A surface crowded with carboxylates is an awkward one to bind, because each acidic group that a binder covers gives up water and needs a polar partner in return. The site considered here, on excinuclease ABC subunit C from the Bacteroidota/Chlorobiota group, sets several such groups beside an arginine and a less polar patch of methionine, tyrosine and threonine. The binder, an antibody Fv, must accommodate all of them at once.

Target sequence, possibly a single domain of the protein: MAHSVYILQSEENGRYCVGRSQNPERRVEHHNSTSTGFTARCRPWRLVFQQEFSTKDEAIQAEKLLKGWKSRKMTRYVVEGTIDLEERIGDT

Starting Fv: VH: EVQLQESGPSLVKPSQTLSLTCSVTGVSVALLYNNWIRKFPGNKFEYMGYINDAGNLYYNPSLKSRISFTRDTSKNQFYLKLNSVTTEDTATYYCAIAALRIWGAGTTVTVSS VL: DVVMTQSPVSLPVSLGDQASISCRSSQSLLRSNGDNYLHWFLQKPGQSPKLLIYKASNRDSGVPDRFSGSGSGTDFTFKISRVEAEDLGVYFCFQKTHSPGTFGGGTKLEIK

In silico complex, binder last:
């Protein structure tokens, strides 16, 4: 069963949203249809990165690493390919 | 824009230590796996190893007794030392990051008496 | 070390032809996670290597869709559907399933 880490970017203000899903395309539709709070104020969201992991544990580790940086710059490095999440979790 | 450039001597005598520098712009070396690869005459590549973002080291066992990696985050550089070189160490040396997606231009080192 | 055997060593083509390059490993490259850590690089004359395909079949960002990879276990294939002049150079497979990672001997793609 495939598990993806994804990154959305707000077209309104450039902020990122990081998540984990089996269907990132459906998740971006959900974020764009949400009517409340921060997520609504940042619509529309664009899917700018996804990486599929073959195991749930790998995807959880990658999501935790990405969120744990709490850094827009580090997230941009992942989107741009400067940092590879799979390499950073030590799978290879 | 992220760029890497190797530097060091082009000629080294047998039994000496080869020292190379990889200079990085556009990203901190402290955030990355910092890799060394070399290409021998005849299109044969050898993966030499890495120093990663945590400071952990991997050395190819074929080189383990002779090789060391270090880095200097204030200069944004990482380094290769290869001891006791022979003519068989003649190669083009590359540094690379981002799971081997971003490479330097390479520097050719000849080991000759 | 895992031995990577590429064929052919030299592949002369005309522009617009399809090209196919084989890479065979001395050990299975399939990991328990279901991935084959087999990558394809192109080194053009006077340039450093460029990653084209990672984990057997995934195109790296910005790589044209005329490039593809397939295979699993010990036998892998790299294909160019329509060769263009900028595709000329030496292609290398690289395995990272086993330590140390090892490269194939290269396939030179050149014009007839």
């Amino acid at each position: 069963m495939a598990h993806s880490v994804y990154i959305l970017q707000s077209e309104e203000n450039g902020r990122y949203c990081v998540g984990r899903s089996q269907n990132p395309e459906r998740r971006v539709e959900h974020h764009n249809s949400t009517s409340t709070g921060f997520t609504a104020r940042c619509r529309p969201w664009r899917l700018v990165f996804q990486q599929e992991f073959s195991t749930k544990d790998e995807a959880i580790q990658a999501e935790k690493l990405l969120k744990g940086w709490k850094s827009r710059k580090m997230t941009r490095y992942v989107v741009e390919g400067t940092i590879d999440l799979e390499e950073r979790i030590g799978d290879t | 824009e992220v760029q890497l450039q190797e530097s060091g001597p082009s000629l080294v005598k047998p039994s000496q230590t080869l020292s190379l520098t990889c200079s990085v712009t556009g990203v901190s070396v402290a955030l990355l796996y910092n890799n060394w690869i070399r290409k021998f005459p005849g299109n044969k590549f050898e993966y030499m190893g890495y120093i990663n973002d945590a400071g952990n080291l991997y050395y190819n066992p074929s080189l383990k007794s002779r090789i060391s990696f270090t880095r200097d985050t204030s200069k944004n550089q990482f380094y290769l030392k290869l001891n006791s070189v022979t003519t068989e160490d003649t190669a083009t040396y590359y540094c690379a990051i981002a799971a081997l997606r971003i490479w330097g231009a390479g520097t050719t080192v000849t080991v000759s008496s | 070390d895992v031995v990577m055997t590429q064929s052919p060593v030299s592949l002369p083509v005309s522009l617009g032809d399809q090209a196919s390059i084989s890479c065979r490993s001395s050990q299975s490259l399939l990991r328990s996670n279901g991935d084959n850590y087999l990558h394809w690089f192109l080194q053009k004359p006077g340039q450093s290597p460029k990653l084209l395909i990672y984990k057997a079949s995934n195109r790296d960002s910005g790589v044209p869709d005329r490039f593809s990879g397939s295979g699993s276990g010990t036998d892998f294939t790299f294909k160019i559907s329509r060769v263009e002049a900028e595709d000329l150079g030496v292609y290398f497979c690289f395995q990272k399933t086993h330590s140390p990672g090892t490269f194939g001997g290269g396939t030179k793609l050149e014009i007839k």

Binder residues carry the prefix HC (heavy chain) or LC (light chain) and are numbered sequentially along each chain; residues without a prefix belong to the target. Each variant is compared with the template, the best design up to that point. Every structure, and every gain, loss or absence of change, is estimated by computation and has not been measured.

## Variant 1: HC V27->I

HC V27, in CDR-H1, rests against target Y77 and T82. Substituting isoleucine, which is one carbon larger, is predicted to weaken binding. The variant cannot be placed on the target with confidence, so its contacts offer no explanation, although limited room beside Y77 is one possibility. The valine stays.

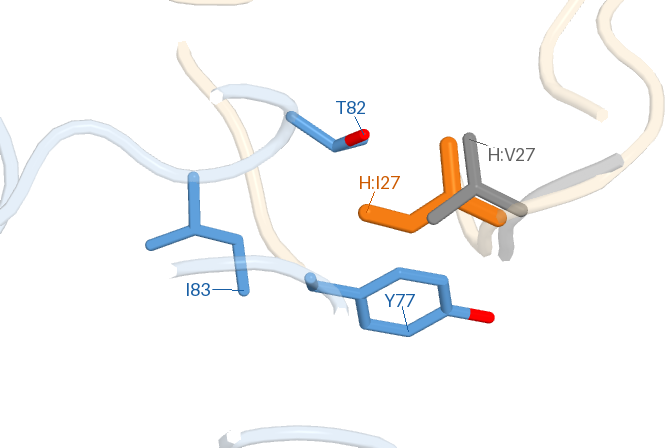
HC V27->I near target Y77, T82 and I83, with the old side chain in gray, the new one in orange and target residues in blue. Dashes in these pictures mark polar contacts in a single prediction; some don't hold up in repeat predictions, and the text doesn't count them.

## Variant 2: HC Y33->R

In the same loop, arginine replaces HC Y33, which lies against target E87. This substitution is predicted to strengthen binding and enters the template. The arginine preserves the packing and adds salt bridges to E87 and D91. A long, positively charged side chain probably suits these neighboring carboxylates better than a neutral ring does.

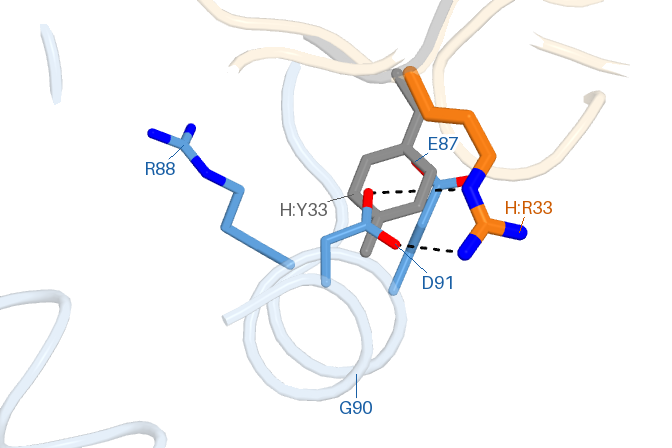
HC Y33->R with target E87, R88, G90 and D91.

## Variant 3: HC D53->Y

HC D53, in CDR-H2, forms a salt bridge with target R88 but also sits near the negative charge of D91. Tyrosine here is predicted to boost binding and is carried forward. It packs against R88, D91 and T92, while elsewhere HC V2 leaves T82 and HC A99 loses its backbone hydrogen bond to E87. Broader packing and relief of charge repulsion seem to outweigh these losses and that of the salt bridge.

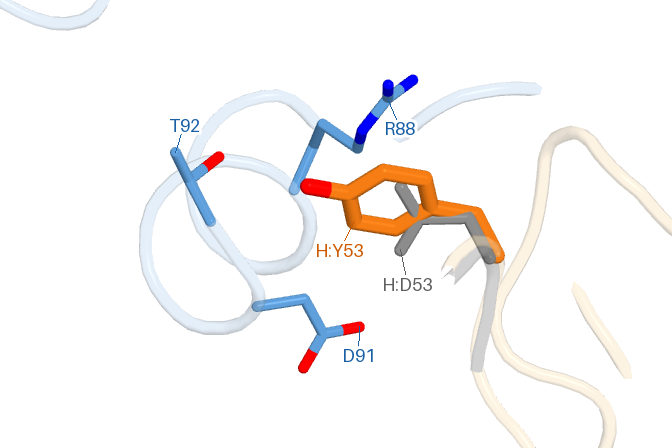
HC D53->Y beside target R88, D91 and T92.

## Variant 4: HC R101->K

HC R101, in CDR-H3, pairs with the carboxylate of target D84. With lysine in its place, predicted binding is essentially unchanged, and the template keeps arginine. Lysine forms the same salt bridge, which suggests that either cationic group can serve.

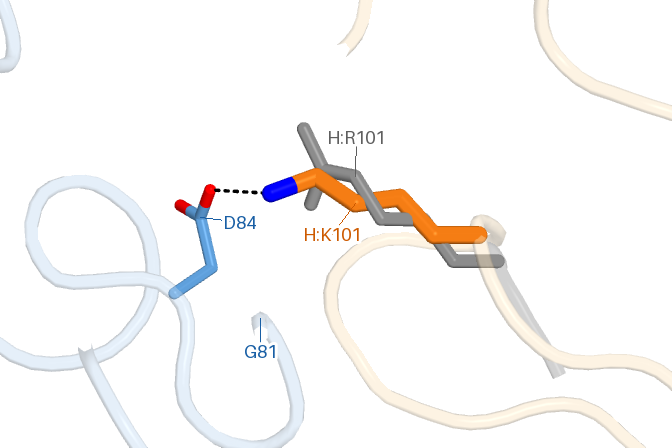
HC R101->K with target G81 and D84.

## Variant 5: HC Y50->T

HC Y50, in CDR-H2, only grazes target D91. Its replacement by the smaller threonine is predicted to diminish binding and is not retained. Threonine has no persistent contact with the target, although HC V2 returns to T82 and the backbone hydrogen bond between HC A99 and E87 reappears. These contacts do not account for the decline; the ring may help to support neighboring binder residues.

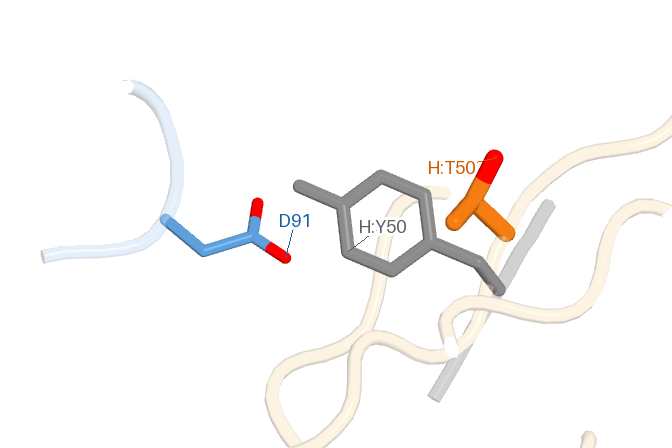
HC Y50->T near target D91.

## Variant 6: LC K96->S

Serine replaces LC K96, a CDR-L3 residue in marginal contact with target E87. The substitution is predicted to leave binding much as it is, so the template stands. Serine makes no stable contact, while HC A99 gains packing and a backbone hydrogen bond with E87. The lysine's charge apparently contributes little on balance.

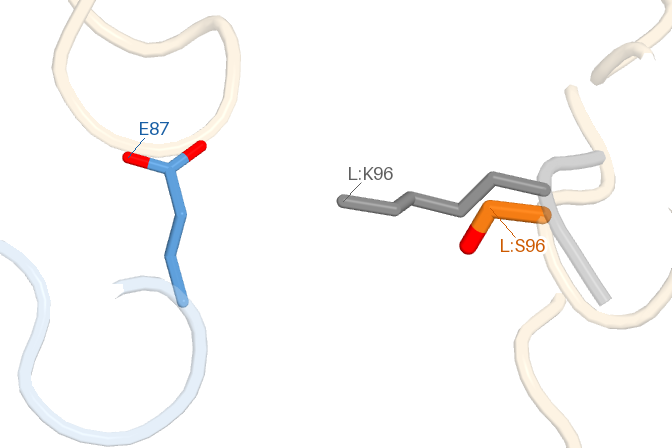
LC K96->S near target E87.

## Variant 7: HC R33->N

HC R33 packs against target E87 and forms salt bridges with both E87 and D91. Exchanging it for the short, neutral asparagine is predicted to weaken binding greatly, and arginine remains. Asparagine still touches E87 and hydrogen bonds to D91, but the salt bridges are gone, as is the packing of HC N52 against D91. A neutral hydrogen bond seems a poor replacement for charge pairing here.

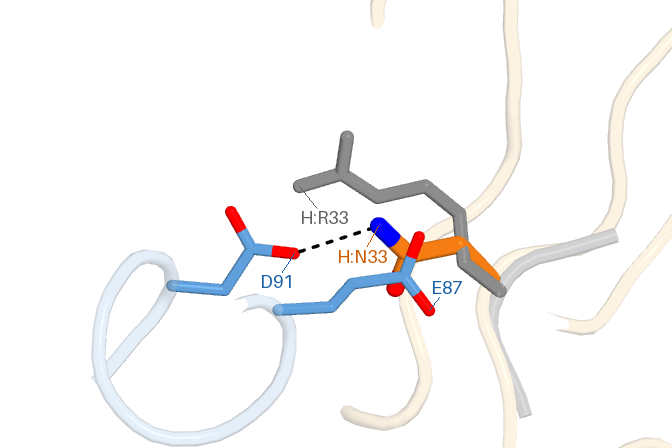
HC R33->N with target E87 and D91.

## Variant 8: HC Y53->E

Glutamate takes the place of HC Y53, which lies across target R88, D91 and T92. This change is predicted to diminish binding sharply and is set aside. Glutamate packs against R88 and forms a salt bridge with it, yet HC R33 loses its bridges to E87 and D91, and HC N52 parts from D91. An added acid close to the target's own acids probably disturbs the surrounding network.

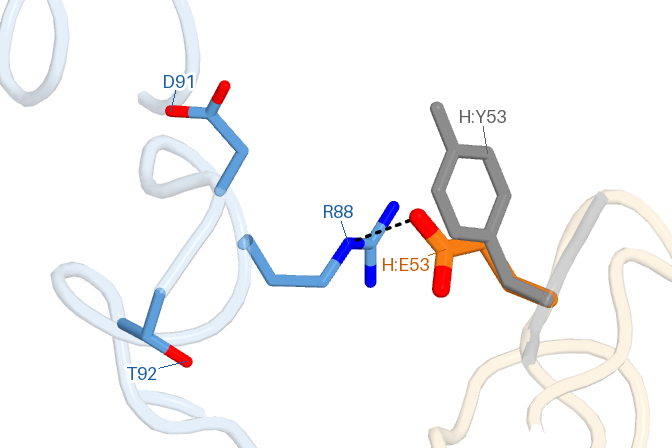
HC Y53->E beside target R88, D91 and T92.

## Variant 9: HC N52->Y

The adjacent HC N52 sits against target D91. A tyrosine at this position is predicted to weaken binding substantially, so asparagine is kept. No reliable bound arrangement emerges. The ring may be too bulky for the space, but that remains conjecture.

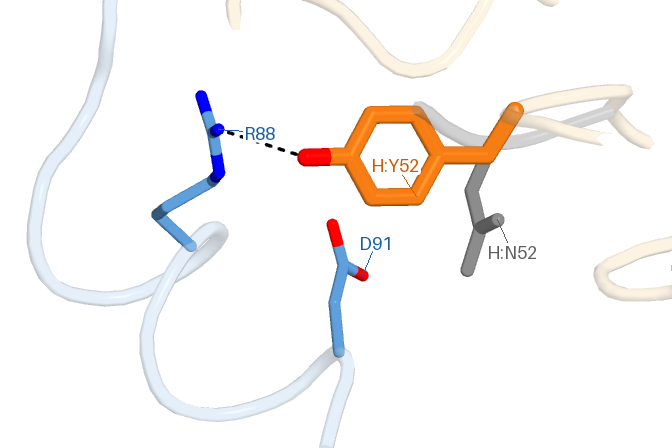
HC N52->Y near target R88 and D91.

## Variant 10: HC L31->V

HC L31, in CDR-H1, contacts target M74 and Y77. Shortening it to valine is predicted to boost binding, and this variant becomes the template. Valine keeps both contacts and makes a backbone hydrogen bond to R88, as the leucine does in the starting design. HC A99 also gains packing and a backbone hydrogen bond with E87, and LC N33 settles against E58. The smaller side chain plausibly lets the Fv seat more closely.

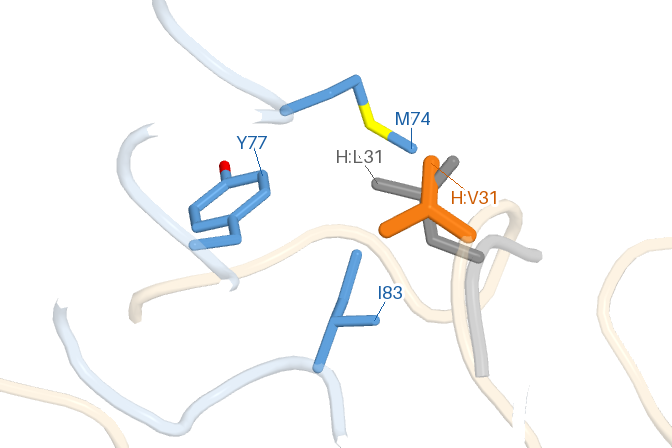
HC L31->V with target M74, Y77 and I83.

## Variant 11: HC R33->Y

HC R33, still paired with target E87 and D91, is returned to the original tyrosine. The reversion is predicted to diminish binding and is not adopted. Tyrosine packs against E87, R88 and D91 and hydrogen bonds to D91, but it cannot form salt bridges. HC N52 also loses contact with D91, and HC A99 with E87. Complementary charge appears to matter more at this position than breadth of contact.

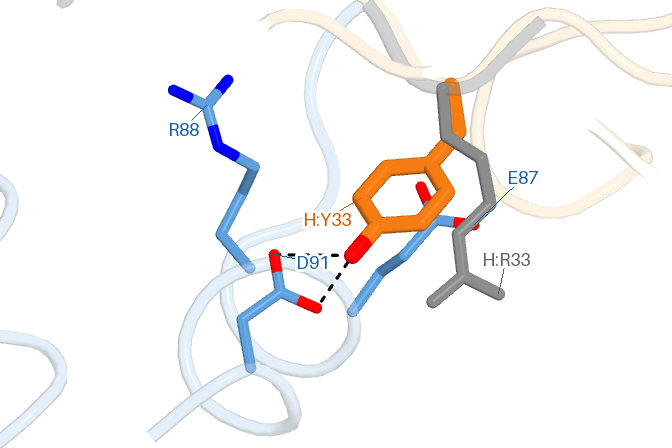
HC R33->Y with target E87, R88 and D91.

## Variant 12: HC A99->N

HC A99, in CDR-H3, touches target D84 and E87 and has a backbone hydrogen bond to the latter. Asparagine has no appreciable effect on predicted binding, and alanine stays. The same contacts persist, perhaps because they depend largely on the main chain. Elsewhere, a new hydrogen bond from HC N52 to D91 may offset the loss of the salt bridge between HC R33 and E87.

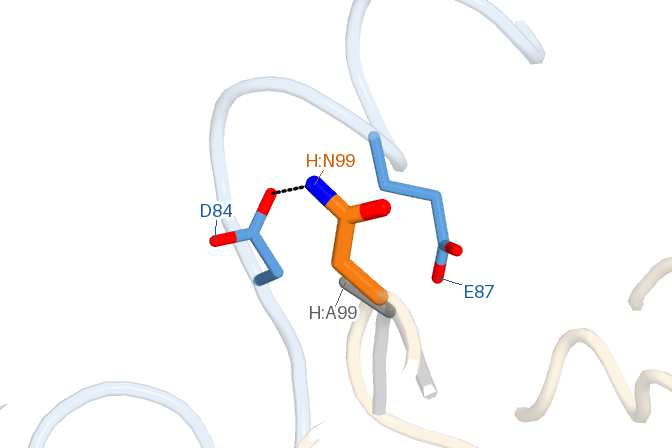
HC A99->N beside target D84 and E87.

## Variant 13: HC A98->P

Proline is introduced at HC A98, the CDR-H3 residue that rests on target T82. The substitution is predicted to weaken binding severely and is discarded. The Fv is modelled in a different orientation, in which proline has no lasting target contact. Proline restricts backbone rotation and lacks an amide hydrogen, so it may be incompatible with the loop shape that fits this site.

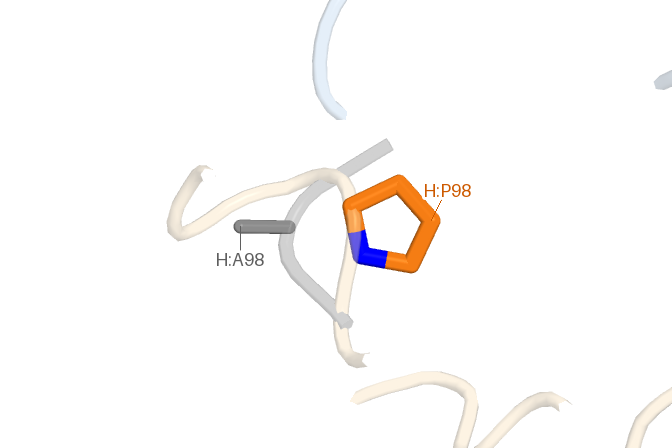
HC A98->P, with the old binder superimposed on the new pose and no target residue near enough to be drawn.

## Variant 14: HC Y53->R

In the current template, HC Y53 packs against target R88 and D91. Arginine in its place is predicted to diminish binding markedly, and tyrosine is retained. The modelled complex is too uncertain for contacts to be assigned. Repulsion from R88, together with loss of the ring's packing, is a possible cause.

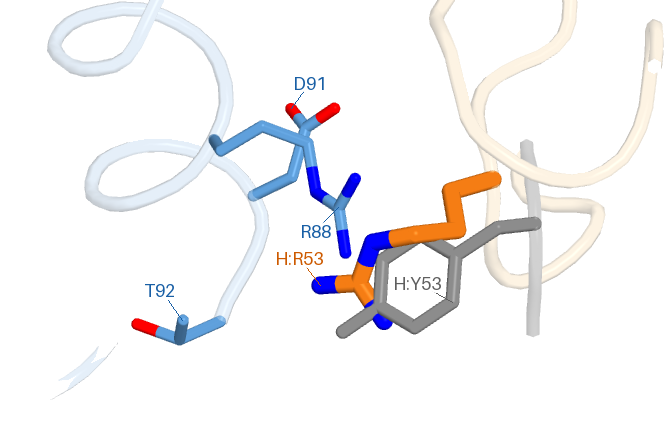
HC Y53->R near target R88, D91 and T92.

## Variant 15: HC Y53->E

Glutamate again replaces the tyrosine that covers target R88 and D91, now in a template containing HC V31. It is predicted to weaken binding, though less steeply than before, and the template is unaltered. Glutamate once more packs and pairs with R88, while HC R33 loses its bridge to E87 and HC N52 its contact with D91. Survival of the bridge from HC R33 to D91 may explain the smaller penalty.

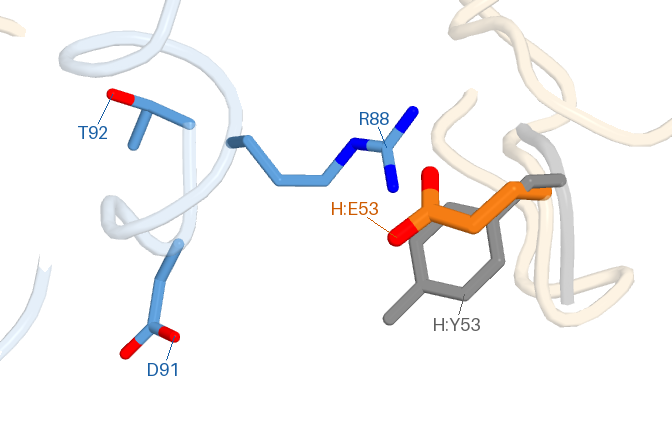
HC Y53->E with target R88, D91 and T92.

## Variant 16: HC R33->N

On the same template, asparagine replaces the arginine that bridges target E87 and D91. As before, this is predicted to diminish binding greatly, and arginine is kept. Asparagine hydrogen bonds to both acids and packs against E87. HC V31 gains contact with I83, HC L32 with T82, and LC K96 forms a salt bridge with E87, whereas HC N52 and LC Y37 lose their packing against D91 and E86, respectively. The additions apparently cannot make up for a cation placed to reach both carboxylates.

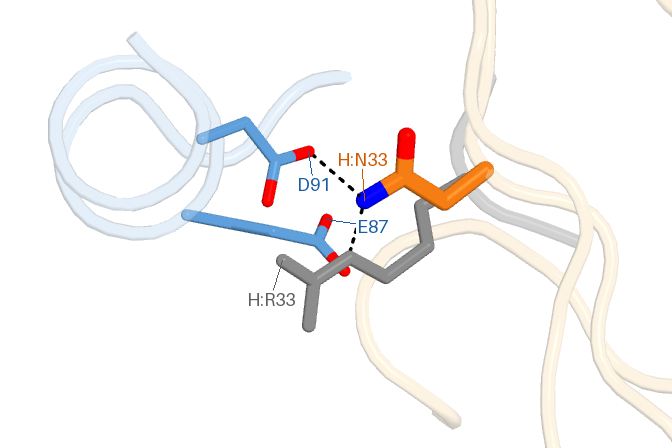
HC R33->N beside target E87 and D91.

## The resulting design and the preferences of the site

The best design is variant 10, which carries HC L31->V + HC Y33->R + HC D53->Y. Together these substitutions are predicted to strengthen binding greatly relative to the starting Fv, and the interface is modelled with confidence.

Final Fv: VH: EVQLQESGPSLVKPSQTLSLTCSVTGVSVAVLRNNWIRKFPGNKFEYMGYINYAGNLYYNPSLKSRISFTRDTSKNQFYLKLNSVTTEDTATYYCAIAALRIWGAGTTVTVSS VL: DVVMTQSPVSLPVSLGDQASISCRSSQSLLRSNGDNYLHWFLQKPGQSPKLLIYKASNRDSGVPDRFSGSGSGTDFTFKISRVEAEDLGVYFCFQKTHSPGTFGGGTKLEIK

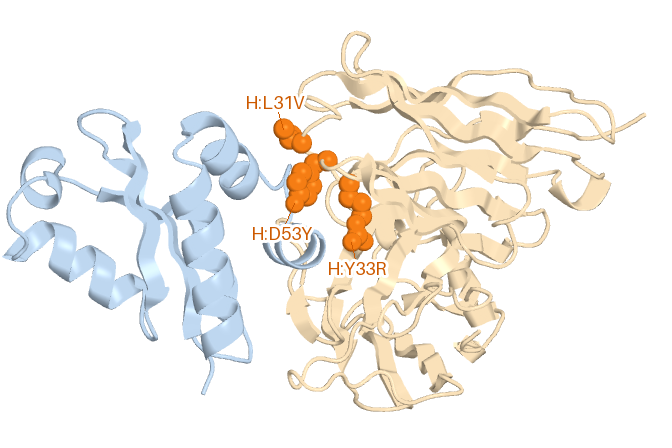
The whole final complex, with the target in pale blue, the binder in pale orange and the side chains that differ from the start as orange spheres.

The predictions favor a binder that matches charge locally. Arginine is preferred at HC 33, where it engages both E87 and D91, over either tyrosine or asparagine. At HC 53, which faces the opposite charges of R88 and D91, a neutral aromatic ring fares better than aspartate, glutamate or arginine. Against the patch formed by M74, Y77 and T82, compact valines are favored at HC 27 and HC 31, and D84 accepts either arginine or lysine at HC 101. The light chain completes the modelled interface, with LC Y37 and LC K55 at E86, LC N33 at E58 and LC D35 at S54, although no variant tests these positions.

The computed interface tolerates asparagine at HC 99 and serine at LC 96. The changes to avoid, on these predictions, are removing the charge at HC 33, placing either charge at HC 53, enlarging the CDR-H1 valines, exchanging HC N52 for tyrosine or HC Y50 for threonine, and introducing proline at HC 98.